Minibinder variants against UPF0125 protein SAMN04487965_1438

The target is UPF0125 protein SAMN04487965_1438, from Gammaproteobacteria.

Target sequence: MTNIKTIAVEVVYALPHEQRLMRLLVQPGTTALEALVRSGIPEEYPEVDPATAKLGIFGQALGTKGLLPADQYVLQPGDRVEVYRPLIADPKQARKQRAEKAKKLAERQKAD

Starting minibinder sequence: EEYFLGYGFKSKEEALEFVKIIRESKDEELKKLADEMEELIEILASNEDFSKEMKEAYFRFTRVKDKIMEKLQ

Computed backbone of the complex, before any changes:
């Protein structure tokens, strides 16, 4: 009996000393964002919000360097969606990190 | 920009700090995994493009980190 074809993908939420790795079977055409939602990671880890989460594939942030954003990137067999750890745990640290990010972005664009 | 964010590190520097801690273990397998992880960190940090070689390095990196995390649990 043939089944509807599916592709195997993974979604990982990693912390320095812990990671939550989910293996999913999804239909062809499923996006990285849809896989995040279906993984249950946002329900298990409330700090991961699908509306704001930053995602990557193969160590590269989606929506950068020619990669489509998470809501448009169609998964391929064997892809591992990487959920970036939220940076904001303290408002004072968040303001500092935004200032440092702006400086790095300016320096990076100058180098290109 | 930084390949390491997908595995919970904020930067190359933080990833190398993790390796240093793992290398100080008395477990010889962890020490070998730390050495391999460091090699892969340097490869990933040296290339800005998403090439076949970078995909292979990244897959090896993910397997090495997975093994390290299994042993730490």
């Amino acid at each position: 009996m043939t089944n509807i074809k599916t592709i195997a993908v993974e979604v990982v939420y990693a912390l320095p000393h812990e990671q939550r790795l989910m293996r999913l079977l999804v239909q062809p055409g499923t996006t990285a964002l849809e896989a995040l939602v279906r993984s249950g990671i946002p329900e298990e880890y409330p700090e991961v919000d699908p509306a704001t989460a930053k995602l990557g594939i193969f160590g590269q942030a989606l929506g950068t360097k020619g990669l489509l954003p998470a809501d448009q990137y169609v998964l391929q067999p064997g892809d591992r969606v990487e959920v970036y750890r939220p940076l904001i745990a303290d408002p004072k640290q968040a303001r500092k990190q935004r200032a440092e990010k702006a400086k790095k972005l300016a320096e990076r664009q100058k180098a290109d | 920009e930084e390949y390491f964010l997908g595995y919970g590190f904020k930067s190359k520097e933080e990833a190398l700090e993790f390796v240093k801690i793992i290398r100080e273990s008395k477990d010889e397998e962890l020490k070998k995994l730390a050495d391999e992880m460091e090699e892969l960190i340097e490869i990933l940090a040296s290339n800005e493009d998403f090439s076949k070689e970078m995909k292979e390095a990244y897959f090896r990196f993910t397997r090495v980190k997975d093994k390290i995390m299994e042993k730490l649990q």

Every structure and outcome here comes from a computed prediction of the interface rather than from measurement.

The first variant puts tryptophan in place of the binder's Gly6 and asparagine in place of Tyr58, and what this produces is weaker predicted binding than the starting design's. Gly6 lies in a loop grazing the target's Val12, Ala14, Glu82 and Tyr84. Tyr58, on helix 3, rests against the target's Phe58 and Gly59 and hydrogen bonds to Glu82. The variant has no reliable pose, so either crowding in the loop or loss of the aromatic ring could be responsible. The starting design remains the current lead.

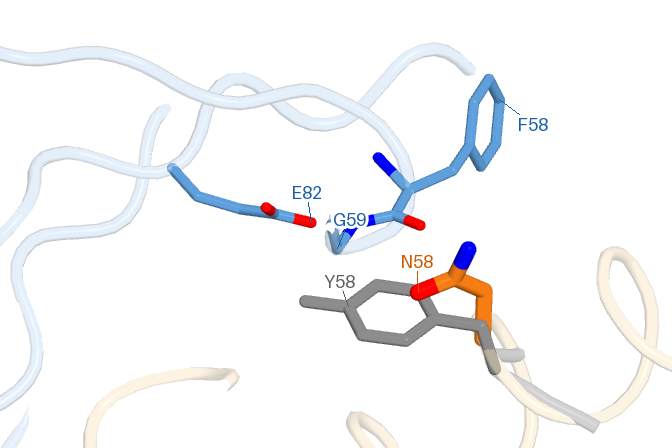
Asparagine in place of Tyr58, overlaid on the starting pose, with the old side chain gray, the new one orange, and target Phe58, Gly59 and Glu82 blue. Dashes in these pictures mark polar contacts in a single prediction; the description keeps to bonds found in a majority of the models.

One would expect the variant with leucine in place of Glu2 and arginine in place of Met69 to bind more weakly than the current lead. Loop residue Glu2 only brushes the target's Gly59, while Met69 on helix 3 lies against the target's His17, Glu18 and Gln19. A charged group may suit that packing role poorly, but the variant cannot be placed with confidence and the two replacements cannot be separated. Neither is kept.

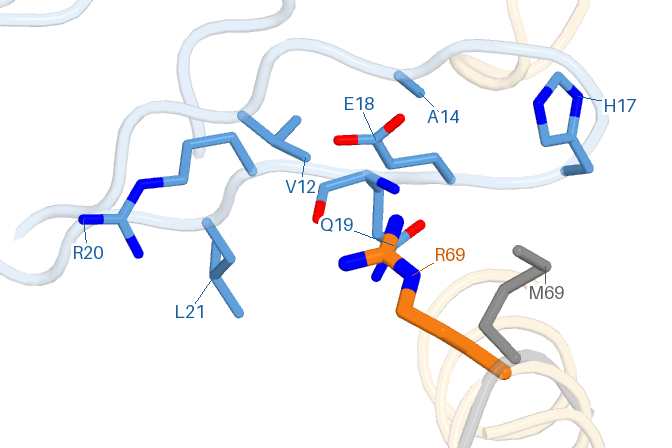
Arginine in place of Met69, overlaid near target His17, Glu18 and Gln19.

With isoleucine in place of Leu5 and asparagine in place of Lys65, the binder is predicted to bind worse. In the current lead, loop residue Leu5 leans on the target's Tyr84, and Lys65 on helix 3 just reaches the target's Ala14 to Pro16 and Gln19. Isoleucine branches closer to the backbone and asparagine has less reach. Either might matter, but there is no dependable pose to show which, and both are dropped.

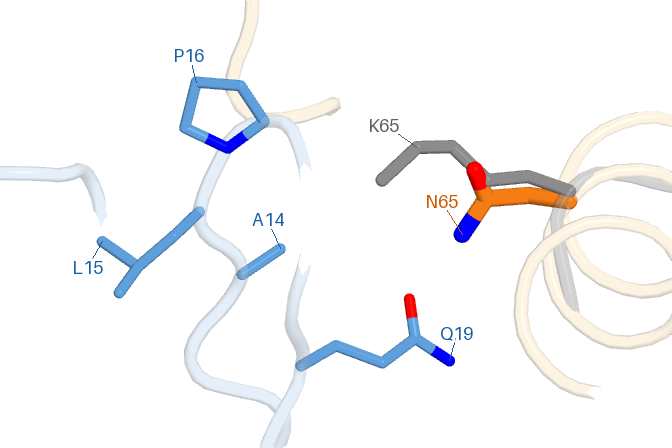
Asparagine in place of Lys65, overlaid near target Ala14, Leu15, Pro16 and Gln19.

As for glutamate in place of Lys10 with tyrosine in place of Met69, predicted binding stays about where it is. Loop residue Lys10 sits near the target's similarly charged Arg85, whereas Glu10 forms salt bridges with Arg85, Arg95 and Arg98. Tyr69 hydrogen bonds to the target backbone at Leu15 and Pro16 and keeps contact with Gln19, but loses His17 and Glu18. The pose shifts, and the added polar contacts bring no net advantage, so the current lead stands.

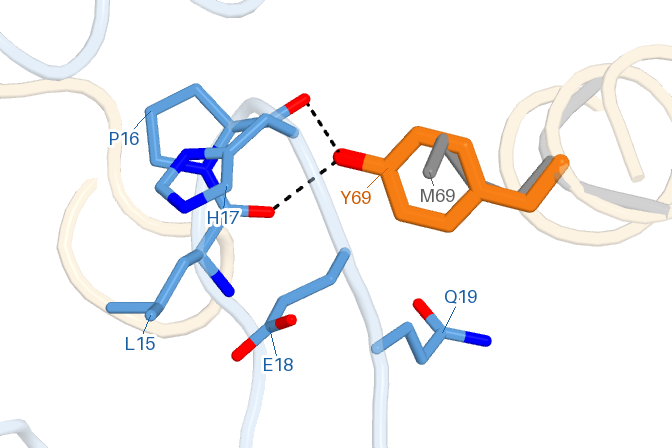
Tyrosine in place of Met69 beside target Leu15 to Gln19, with the old binder overlaid on the new pose.

Histidine in place of Tyr3, again with tyrosine in place of Met69, is computed to have little effect on binding. In a shifted pose, loop position 3 leaves the target's Gly59 to meet Tyr84 and Leu87 and hydrogen bond to the backbone of Arg85. Tyr69 repeats its backbone bonds and lies along the target's Pro16 to Gln19. The binder's Tyr7 gains contact with target Glu82 while Leu5 loses Tyr84, suggesting a roughly even exchange. Neither replacement is carried forward.

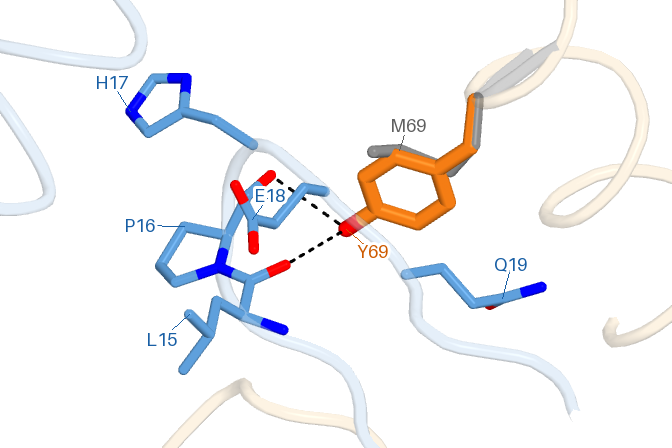
Tyrosine in place of Met69 near target Leu15 to Gln19, with the old binder overlaid on this variant's pose.

Introduced into the current lead, proline in place of Glu1 and arginine in place of Lys65 produce a gain in predicted binding. At the binder's N-terminus, Glu1 grazes the target's Gln60, and Pro1 makes no lasting contact. Arg65 turns lysine's glancing approach into hydrogen bonds with the target backbone at Leu15 and Pro16. Arginine's several donors suit backbone carbonyls, a plausible explanation, though the replacement is not tested alone. Elsewhere, the binder's Tyr3 moves from target Gly59 to Tyr84 and Arg85, Leu5 loses Tyr84, and Met69 loses His17. This variant becomes the current lead.

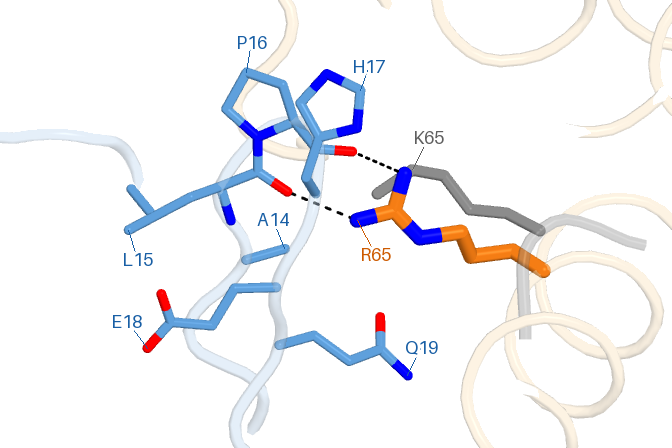
Arginine in place of Lys65, beside target Ala14 to Gln19.

What alanine in place of Tyr7 and aspartate in place of Glu24 produce is tighter predicted binding. Loop residue Tyr7 covers the target's Val12 and Ala14 and hydrogen bonds to Arg80, while Ala7 only skims Ala14 and Leu15. Position 24, on helix 1, has no steady target contact in either form. The binder's Glu2 and Leu5 now meet target Tyr84 and Phe59 meets target Phe58, while Tyr3 releases Tyr84 and Arg85. Removing the large ring may let the loop settle better, although a contribution from Asp24 cannot be excluded. Both replacements join the current lead.

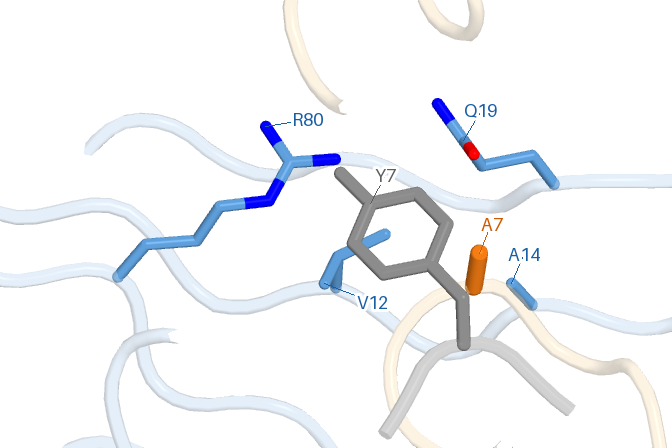
Alanine in place of Tyr7, with target Val12, Ala14, Gln19 and Arg80.

One would expect histidine in place of both Phe50 and Tyr58 to make binding far weaker than the current lead's. In its loop, His50 keeps phenylalanine's contact with the target's Gln60 and adds a hydrogen bond. His58 still meets the target's Phe58 and Gly59 and bonds to Glu82, and it adds a bond to the Gly59 backbone. However, the pose shifts, position 58 stops packing against Glu82, and the binder's Glu2, Glu14 and Phe59 lose packing contacts. The extra hydrogen bonds apparently cannot make up for larger, more hydrophobic rings. The variant is set aside.

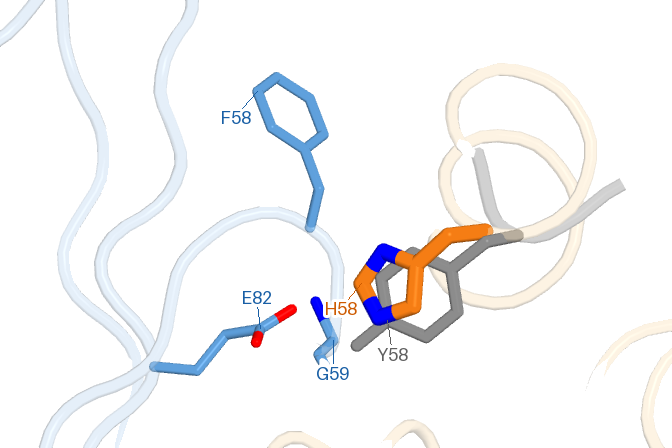
Histidine in place of Tyr58, with target Phe58, Gly59 and Glu82.

If asparagine is put in place of Phe9, the binder is predicted to bind far worse. This loop phenylalanine rests on the target's Pro16, and without it no convincing complex emerges. Aromatic faces pair well with proline rings, and a small polar amide probably cannot supply that surface. Phe9 stays.

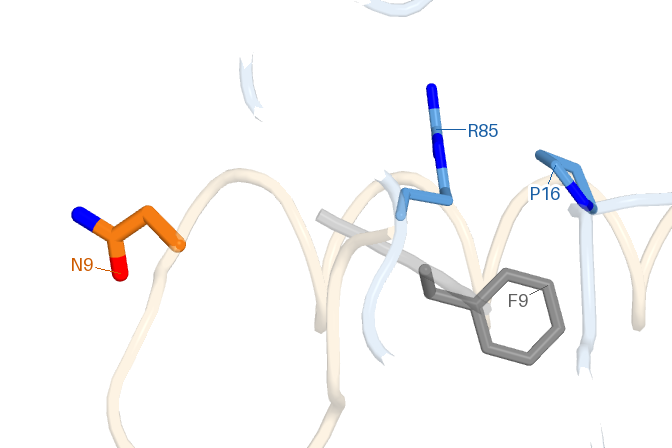
Asparagine in place of Phe9, overlaid near target Pro16 and Arg85.

With isoleucine in place of Phe18, predicted binding goes sharply down. Phe18, on helix 1, makes only light contact with the target's Pro16 and His17, and the variant's placement is uncertain. Those contacts do not explain so large a loss, but the ring may also support the binder's own fold. Phe18 is retained.

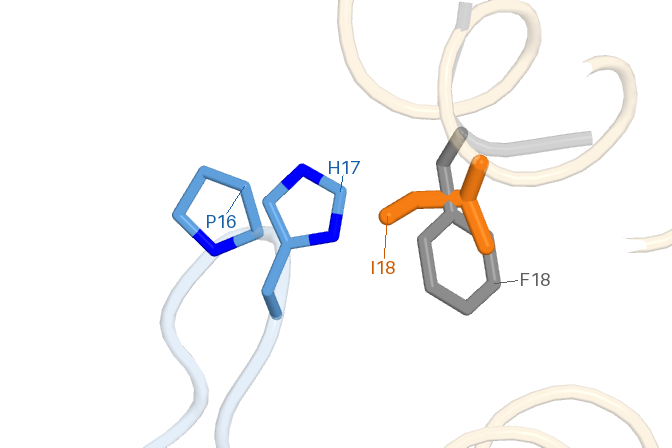
Isoleucine in place of Phe18, overlaid near target Pro16 and His17.

Lysine in place of Arg63, together with tyrosine in place of Arg65, is computed to be strongly unfavorable for binding. From helix 3, Arg63 forms a salt bridge with the target's Glu10 despite lying near Arg80, and Arg65 holds the target backbone at Leu15 and Pro16. Lysine keeps the charge, but neither newcomer offers arginine's spread of hydrogen bond donors. Without a trustworthy pose, that explanation remains tentative. Both arginines stay.

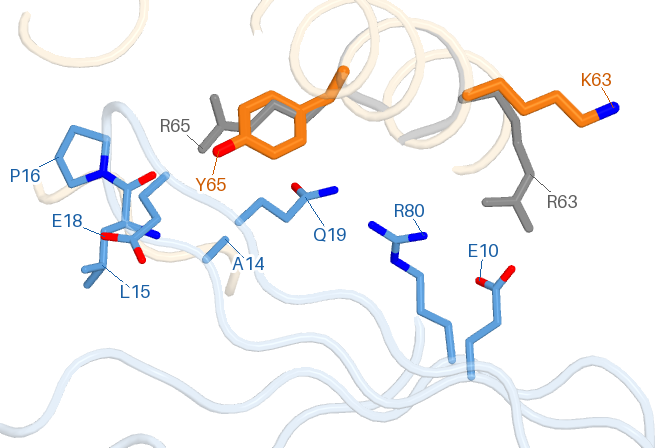
Lysine in place of Arg63 and tyrosine in place of Arg65, overlaid near target Glu10, Leu15, Pro16 and Arg80.

Introduced into the current lead, lysine in place of Phe9 and aspartate in place of Glu14 produce a large loss in predicted binding. Both original residues touch the target's Pro16, and Glu14 on helix 1 also forms a salt bridge with Arg85. The variant finds no reliable pose. Losing the ring may be enough, as the earlier asparagine suggests, so the cost of the shorter acid is unknown. Neither replacement is kept.

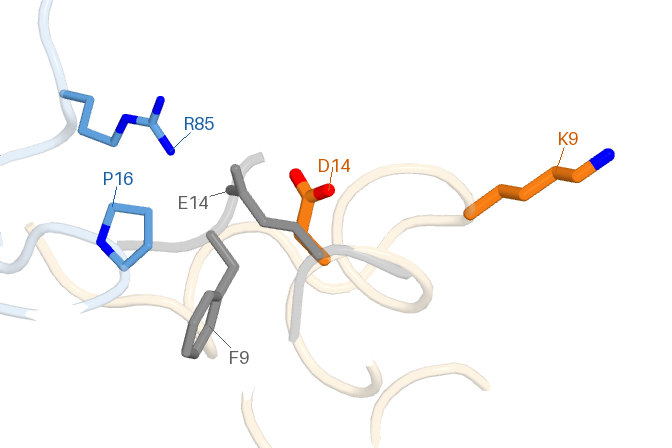
Lysine in place of Phe9 and aspartate in place of Glu14, overlaid near target Pro16 and Arg85.

What alanine in place of Gly6 and tyrosine in place of Arg65 produce is much weaker predicted binding. The variant cannot be positioned with confidence. Even a methyl group might crowd the loop near the target's Glu82 and Tyr84, but losing arginine's bonds to the target backbone could equally account for the result. The current lead is unchanged.

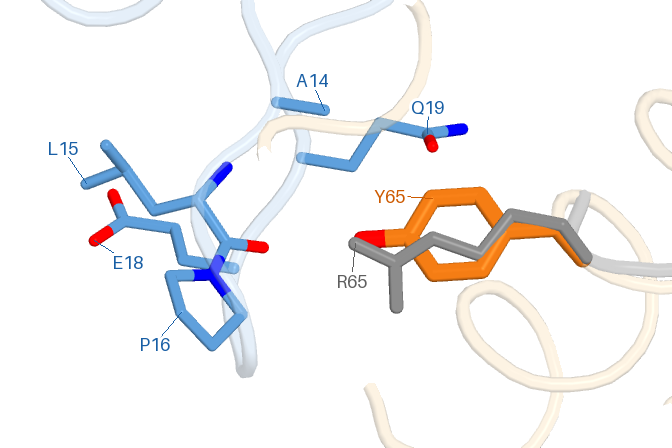
Tyrosine in place of Arg65, overlaid near target Leu15, Pro16 and Gln19.

One would expect the variant with histidine in place of Ile21 and leucine in place of Asp66 to bind far more weakly. Ile21, on helix 1, just reaches the target's His17. Asp66, on helix 3, hydrogen bonds to the target's Gln19 and pairs with Arg80, though it also lies near the acidic Glu10. Leucine can make neither bond, and histidine might disturb the binder's own packing. No dependable pose distinguishes these possibilities, and both replacements are dropped.

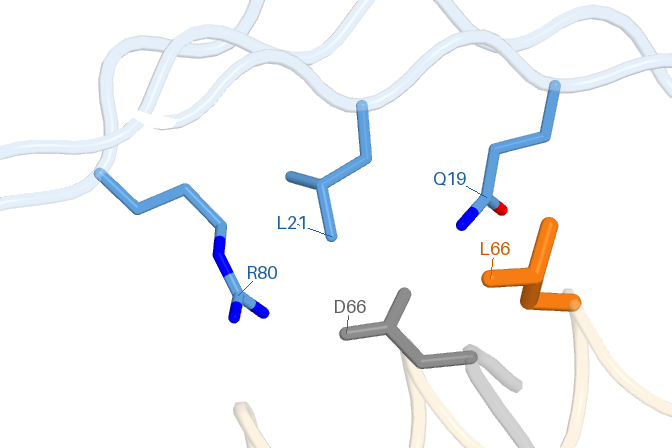
Leucine in place of Asp66, with target Gln19, Leu21 and Arg80.

If asparagine is put in place of Glu2, the binder is predicted to bind far better. Glu2 lies against the target's Ala61 and Tyr84, whereas Asn2 merely brushes Gly59, and the binder's Arg65 gains a hydrogen bond to target Gln19. These contacts hardly explain the size of the gain. A short, neutral, polar residue may let the binder seat more comfortably. Leucine also removed the charge, but its pairing with Arg69 obscures the comparison. This variant becomes the current lead.

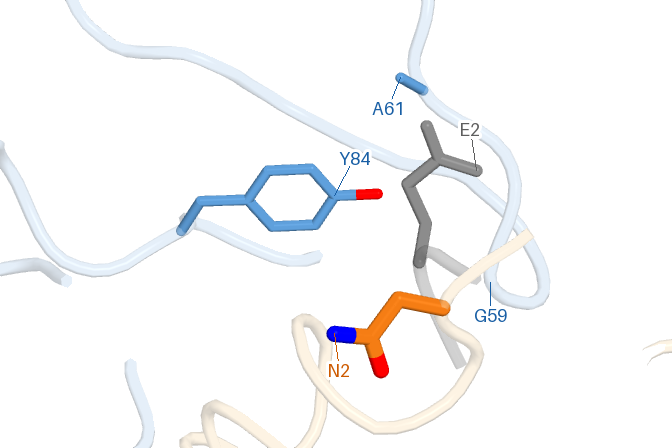
Asparagine in place of Glu2, with target Gly59, Ala61 and Tyr84.

As for lysine in place of Gly6, predicted binding falls steeply. Glycine sits just off the target's Val12, Ala14, Glu82 and Tyr84, and the lysine variant has no well-defined pose. This single replacement agrees with the tryptophan and alanine variants in suggesting that the loop needs glycine's small size or backbone freedom. Gly6 stays.

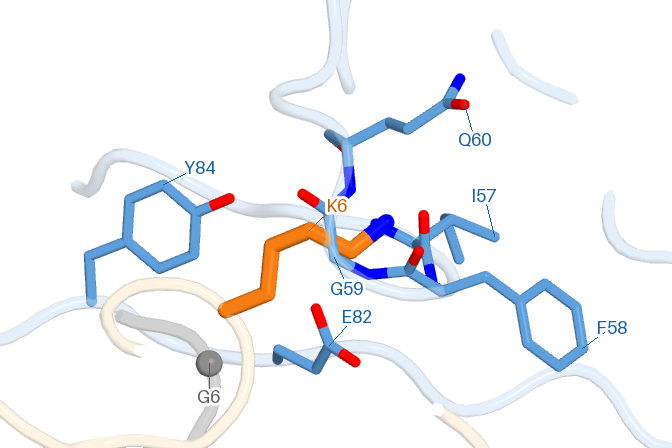
Lysine in place of Gly6, overlaid near target Phe58, Gly59, Glu82 and Tyr84.

The best design overall carries Pro1, Asn2, Ala7, Asp24 and Arg65. Its interface is modelled with confidence, and it is predicted to bind far better than the starting design.

Final sequence: PNYFLGAGFKSKEEALEFVKIIRDSKDEELKKLADEMEELIEILASNEDFSKEMKEAYFRFTRVRDKIMEKLQ

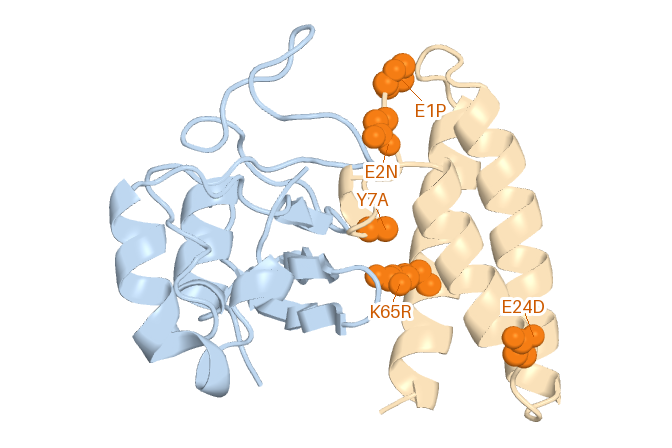
The whole final complex, with the target pale blue, the binder pale orange, and side chains that differ from the start as orange spheres.

The predictions favor a binder that grips this target with helix 3 and the N-terminal loop, supported by helix 1. On helix 3, they favor arginine at 65 for the target's Leu15 and Pro16 backbone and Gln19, arginine at 63 for Glu10, and aspartate at 66 for Gln19 and Arg80. They also favor the binder's large aromatics Phe50 and Tyr58 over the target's Phe58 to Gln60, with the tyrosine bonding to Glu82. All these preferences rest on paired replacements. The binder's Met69 covers target Glu18 and Gln19, and tyrosine appears tolerable there.

Single replacements give the clearest guidance: keep glycine at binder position 6, phenylalanine at 9 and 18 beside the target's Pro16 and His17, and asparagine rather than glutamate at 2. The best model also has a small residue at 7, Leu5 against target Tyr84, and Glu14 and the Gly8 backbone holding target Arg85. The predictions argue against adding a side chain at 6, shrinking the aromatics at 9, 18, 50 and 58, or giving up the charged anchors of helix 3. They also caution against judging a variant by its added hydrogen bonds and salt bridges alone, especially when the pose moves.